The target was the small ribosomal subunit protein bS6 from a Patescibacteria group organism, and the sequence used may be just one domain of it.

Target sequence: MSIYEFALVLREEAGKSEAELKKIAAEIVSKVKGKITSINSLGLKQLSYPVKKALKGWVLFMEIEAEGSEMKSLDRNLKINDQVLRNLIIKKE

Starting binder, a 77-residue miniprotein: GVKLEFIKSSSPEDLERAKEIANLLFEKAKKENIEAPISDIASALIYAYMGHVAAGLSPEESAEEGLERLKEILENQ

Here is the predicted structure of the unmutated complex.
């Protein structure tokens, strides 16, 4: 188990509330058997440049615990999820 | 080598921007003689990245916000 900082930008259409977006984040992390230890939302934000033709996105960042061996699967899952506009994963350890 | 070899993103463009911000943050911290564990730098970098994405800050501006966040983290320890 390692600790990661995880930033996630989701399509405006992914949900209607921060609670719904946090549930989506939790589902993404749970698919790789990870645990969210901290989660914050900045709400729906205007993006500094368009991403996949989207001008806005829900911005979340969190601390997660996950196995290092699951990071390739997490990366692939994020890449194929059409609700995900941007992401960044940084190992804290 | 890159100090944050454990940075991952599904977008090559986002990864390049994050690495640019990280390098600027490290240079600014070094210039002020700030030493911090990699875990605190990672927390500051995520914050800096959010400034770039959500507030339209340039990489330089984002790194400055990241440095201020890093100082806050260190002061609360």
């Amino acid at each position: 188990m390692s600790i990661y900082e995880f930033a996630l930008v989701l399509r405006e259409e992914a949900g209607k509330s921060e609670a719904e977006l946090k549930k989506i984040a939790a589902e993404i992390v749970s698919k790789v058997k990870g645990k969210i230890t901290s989660i914050n939302s900045l709400g729906l934000k205007q993006l500094s440049y368009p991403v996949k033709k989207a001008l806005k996105g829900w911005v979340l960042f969190m601390e997660i615990e996950a196995e290092g061996s699951e990071m390739k699967s997490l990366d692939r899952n994020l890449k194929i999820n059409d609700q995900v506009l941007r992401n960044l994963i940084i190992k804290k350890e | 080598g890159v100090k944050l070899e454990f940075i991952k993103s599904s977008s090559p463009e986002d990864l390049e921007r994050a690495k640019e911000i990280a390098n600027l943050l490290f240079e600014k911290a070094k210039k002020e003689n700030i030493e911090a564990p990699i875990s605190d730098i990672a927390s500051a970098l995520i914050y800096a990245y959010m400034g770039h994405v959500a507030a339209g800050l340039s990489p330089e501006e984002s790194a400055e916000e990241g440095l201020e966040r890093l100082k806050e983290i260190l002061e609360n320890q």

The site lay across the target's β-sheet. The binder's short strand paired with the target strand running from R86 to K92, while its second helix crossed the sheet toward the loop around target S48. All structures and changes in binding described here came from computation, with nothing measured. Each variant was built on the best design so far, the reference, and compared with it.

## Variant 1: positions 53 and 54

The variant with V to L at position 53 and A to G at position 54 was predicted to bind less tightly than the reference. In the second helix, V53 had packed on target R86 and made a backbone hydrogen bond with target S48, while A54 touched target K45. No reliable pose emerged, so either the bulkier leucine or the helix-loosening glycine could have been responsible.

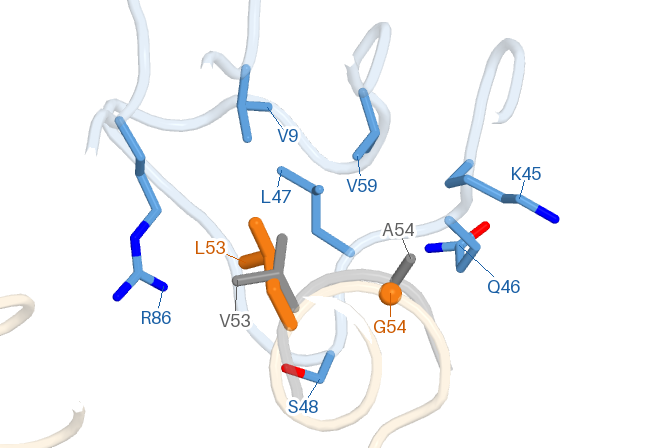
V to L at position 53 and A to G at position 54 near target K45, S48 and R86, with old side chains gray, new ones orange and target residues blue. Here and below, any dashes link polar atoms that lie close in one sampled model; only those that persist from model to model count as bonds in the text.

## Variant 2: positions 10 and 54

Following S to D at position 10 and A to G at position 54, predicted binding was reduced. The loop residue S10 had packed on target K79 and hydrogen bonded to target N87, whereas D10 only packed on target R86. G54 merely grazed target K45 and Q46. Both mutations gave up contacts, so I could not single out either.

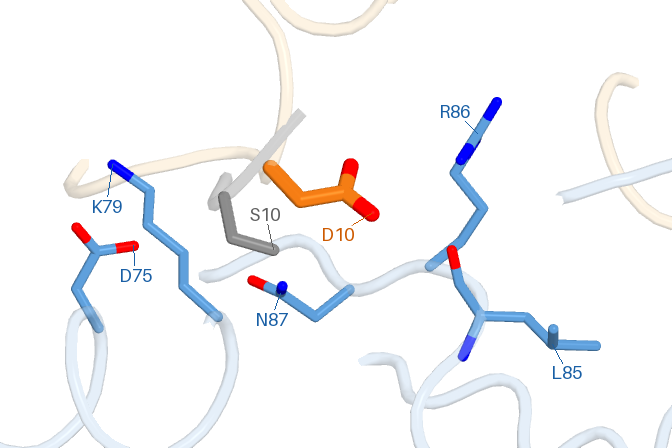
S to D at position 10, with target K79, R86 and N87.

## Variant 3: positions 43 and 54

The way I read the prediction, S to V at position 43 with A to Y at position 54 was a large loss for binding. No dependable complex was obtained. Valine lacks the hydroxyl that had let S43 hydrogen bond to target E5 and K92, and tyrosine may have been too large beside target K45.

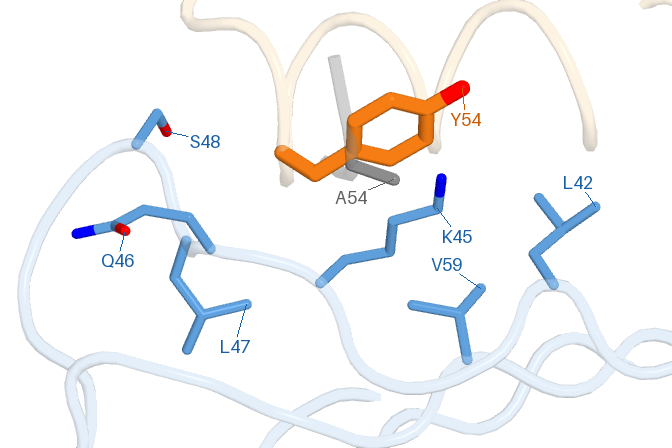
A to Y at position 54, with target L42, K45 and V59.

## Variant 4: positions 6 and 7

Judged against the reference, the modelled hold with F to T at position 6 and I to M at position 7 was about the same. T6 no longer packed on target K91 but kept the backbone hydrogen bond to it, and M7 took over the packing on target I90. The aromatic ring seemed dispensable while the backbone pairing survived.

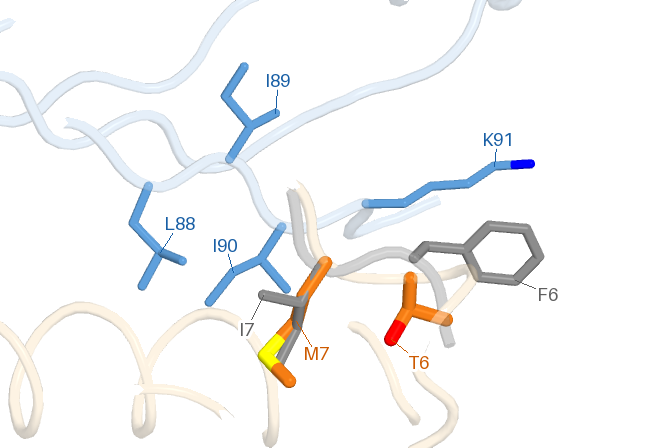
F to T at position 6 and I to M at position 7, with target I89, I90 and K91.

## Variant 5: position 18

In this model, A to F at position 18 appeared to leave the binder worse at binding the target. From the first helix, A18 had packed on target L88, and F18 reached target I90 as well. However, binder I7 lost I90, and binder S10 lost target K79 and its backbone hydrogen bond to target N87. The ring probably pushed the neighbouring strand out of place.

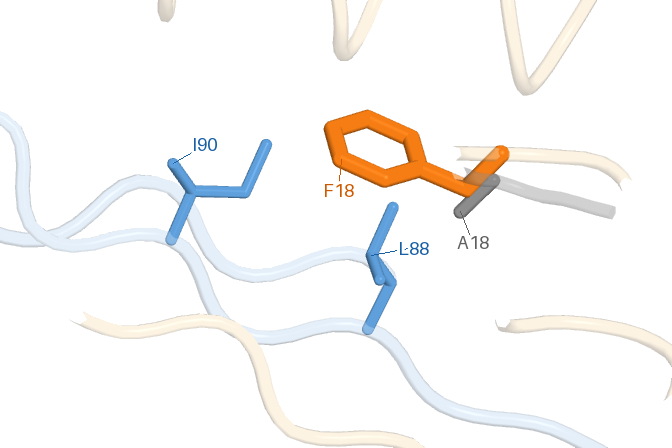
A to F at position 18, with target L88 and I90.

## Variant 6: position 46

After I to N at position 46, the binder was predicted to bind more loosely. I46, midway along the second helix, had packed on target E5, A7, L88 and I90. N46 touched only E5, to which it hydrogen bonded. A polar amide was presumably a poor trade for an aliphatic group covering that hydrophobic patch.

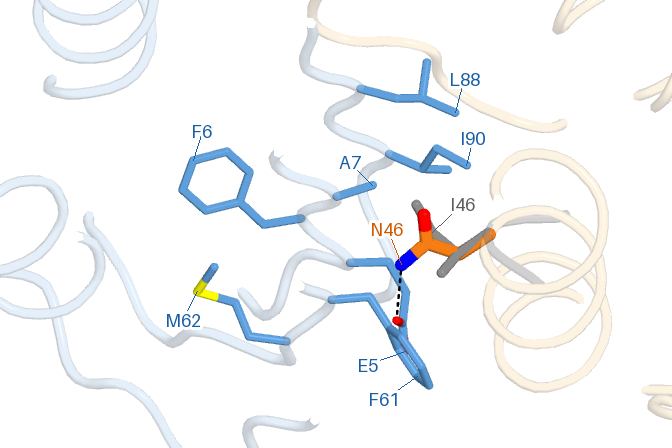
I to N at position 46, with target E5, A7, L88 and I90.

## Variant 7: position 9

The complex with S to A at position 9 was predicted to be about as tight as the reference. S9, in the binder's strand, had hydrogen bonded to the backbone of target N87, while A9 only brushed that area. Contacts with target K91 also shifted from binder F6 to binder E5. The hydroxyl apparently contributed little overall.

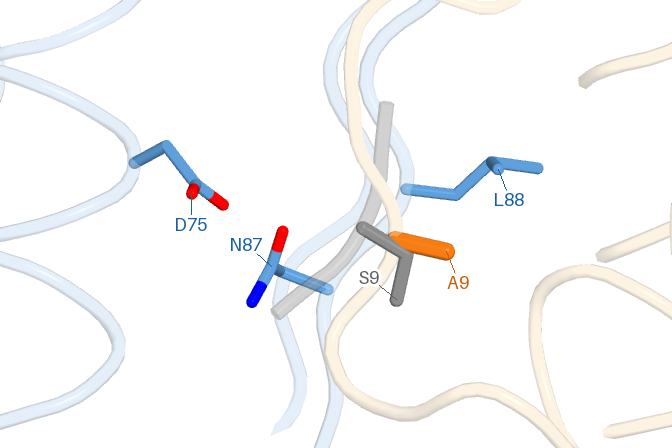
S to A at position 9, with target D75, N87 and L88.

## Variant 8: position 6

Following F to P at position 6, computed binding was reduced. Both the packing and the backbone hydrogen bond with target K91 disappeared. Proline has no amide hydrogen and restricts the backbone, which may explain why it failed to pair with the target strand where threonine had managed.

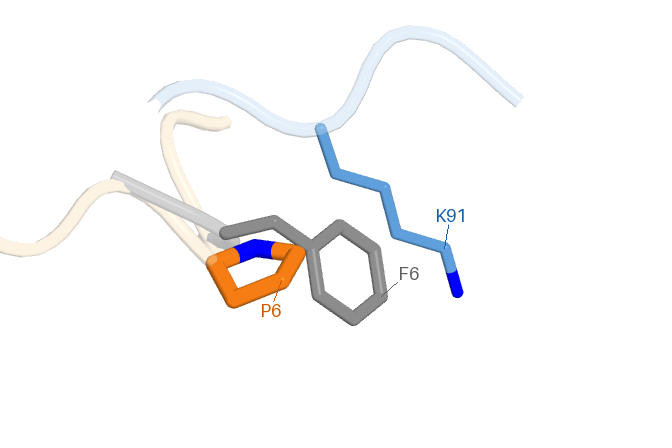
F to P at position 6, with target K91.

## Variant 9: position 53

As I saw it, V to Y at position 53 was a predicted loss for binding. Y53 kept the backbone hydrogen bond with target S48 and the packing on target R86, so the local contacts did not explain the result. Farther away, binder E5 replaced F6 against target K91, and binder I7 left target I90.

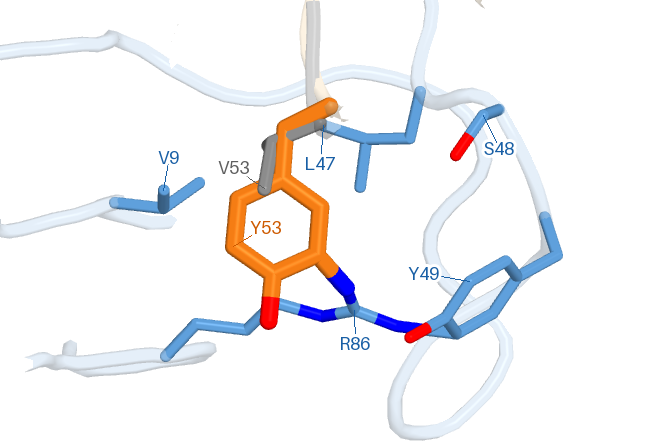
V to Y at position 53, with target S48, Y49 and R86.

## Variant 10: positions 42 and 45

With A to I at position 42 and L to W at position 45, the predicted hold was looser than the reference's. Both helix positions still packed on target I90, and I42 kept target K92 and added target E5. Yet binder I7 and S10 lost contacts as they had with F18, suggesting that the combined bulk crowded the binder's strand.

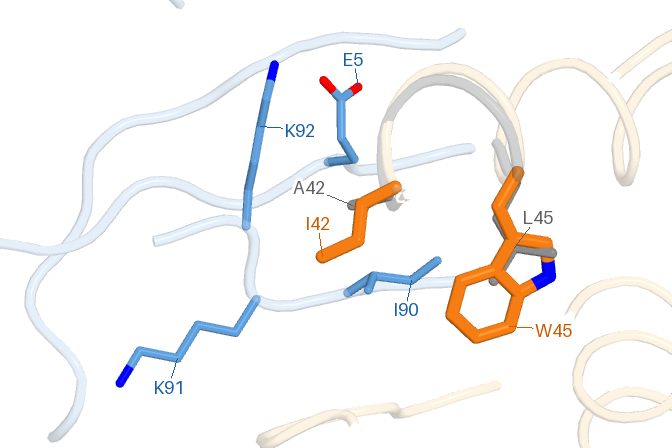
A to I at position 42 and L to W at position 45, with target E5, I90 and K92.

## Variant 11: position 46

In the model, I to Y at position 46 left the binder much worse at binding the target. The complex could not be placed with any certainty. Taken with the asparagine result, this suggested that the patch around target A7, L88 and I90 needed a nonpolar side chain of modest size.

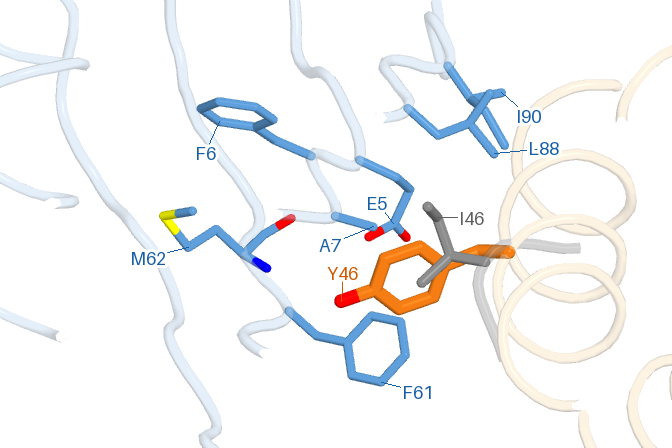
I to Y at position 46, with target A7, F61, L88 and I90.

## Variant 12: position 38

After I to Q at position 38, the binder was predicted to bind more tightly. I38, early in the second helix, had hardly reached target K92 and E93. Q38 packed on K92 and hydrogen bonded to the backbone of target K91, so a long polar side chain seemed to suit this charged rim. Binder S10 also picked up target D75 and L78, though binder I7 lost target I90. This became the reference.

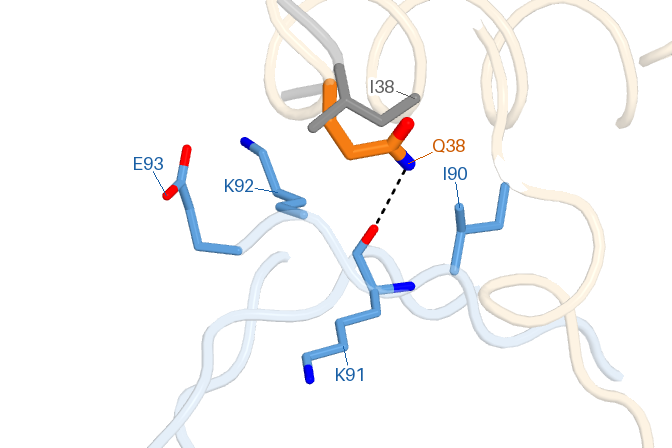
I to Q at position 38, with target K91, K92 and E93.

## Variant 13: position 8

The variant with K to S at position 8 was expected to bind more tightly than the reference. K8 had offered only a backbone hydrogen bond with target I89. S8 kept it, packed on target D75 and I89, and hydrogen bonded to D75 and target N87. The short hydroxyl apparently fitted where lysine could not. Meanwhile, binder E5 took over from F6 in pairing with target K91. The mutation was carried forward along with Q38.

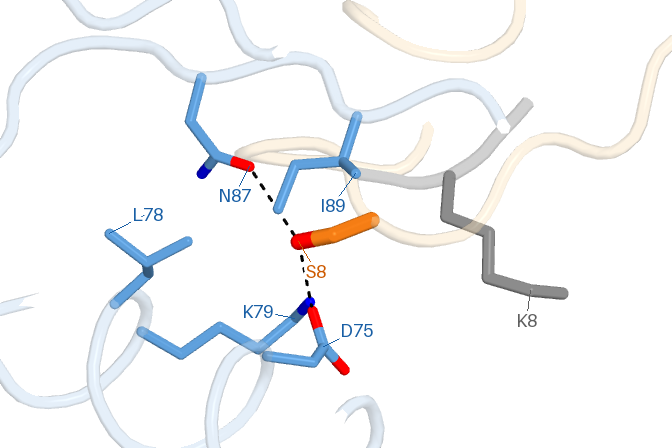
K to S at position 8, with target D75, N87 and I89.

## Variant 14: position 5

Following E to W at position 5, predicted binding was greatly reduced. In the current reference, this loop residue packed on target K91 and paired with its backbone. W5 did neither, while binder L4 and F6 lost target I90 and binder I7 lost target Y4. The bulky indole may have prised this segment off the sheet.

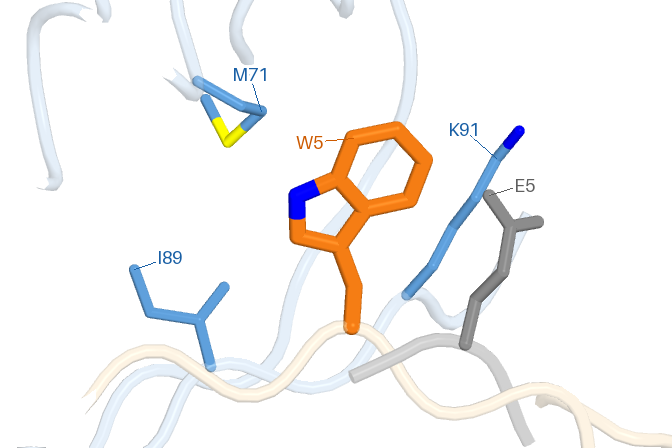
E to W at position 5, with target M71, I89 and K91.

## Variant 15: position 49

To my eye, Y to V at position 49 was a loss for modelled binding. From the second helix, binder Y49 had packed on target A7 and L88 and hydrogen bonded to target R86. V49 retained only L88, probably because it was too short to span that surface.

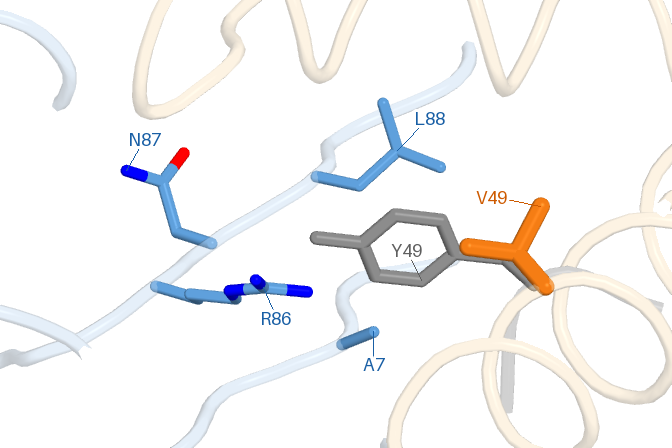
Y to V at position 49, with target A7, R86 and L88.

## Variant 16: positions 39 and 45

Against the reference, the computed hold with S to N at position 39 and L to K at position 45 was far looser. S39 had packed on target K92 and E93, and L45 on target I90, but the variant gave no trustworthy pose. Placing a charge against I90 seemed a plausible cause, although neither mutation was tested alone.

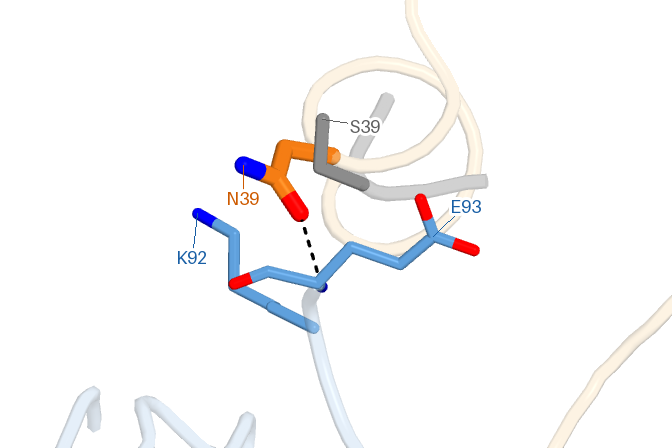
S to N at position 39, with target K92 and E93.

## Variant 17: positions 9 and 49

In this model, S to A at position 9 with Y to W at position 49 appeared to make the binder better at binding the target. A9 kept the backbone hydrogen bond that S9 now made to target K79. W49 gave up the hydrogen bond to target R86 but packed on target A7, R86, N87 and L88, and binder S10 gained contacts with N87. I suspected the broader ring, since A9 alone had been neutral, but that was on an earlier reference. Both mutations were kept.

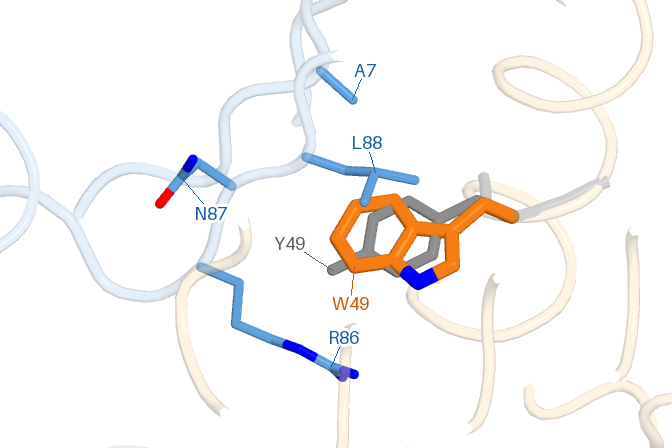
Y to W at position 49, with target A7, R86, N87 and L88.

## The resulting design

Variant 17 was the best overall, combining S8, A9, Q38 and W49. It was predicted to bind far better than the start, with a confidently modelled interface, although Q38 no longer showed clear contacts there.

Final binder: GVKLEFISASSPEDLERAKEIANLLFEKAKKENIEAPQSDIASALIYAWMGHVAAGLSPEESAEEGLERLKEILENQ

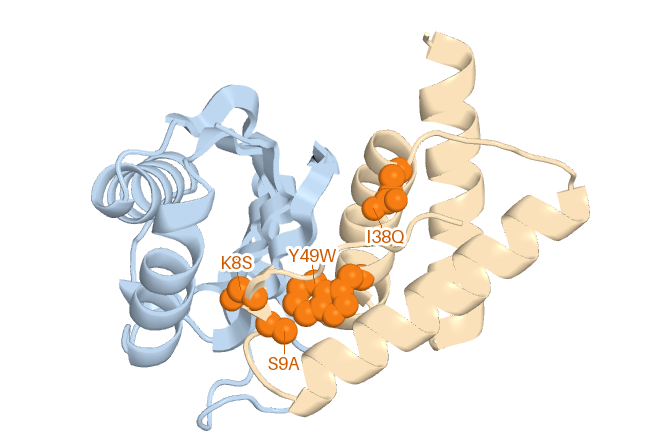
The whole final complex, with the target pale blue, the binder pale orange and side chains that differ from the start as orange spheres.

The predictions favored a binder that paired its backbone with target N87, I89 and K91 and covered the hydrophobic patch of target A7, L88 and I90. On the binder, that meant a medium aliphatic residue at position 46, supported by L45, and a large aromatic at 49. Around the edges, they favored a small hydroxyl at 8 for target D75 and N87, and a long polar residue at 38. Binder S10, S43, V53 and A54 were best left as they were, while position 9 accepted serine or alanine.

The models argued against proline at 6, tryptophan at 5, an aromatic at 18, tyrosine at 46 or 53, asparagine at 46 and a short side chain at 49. Extra bulk at 42 and 45 and a charge at 45 also looked unfavorable, though these were seen only in paired mutations.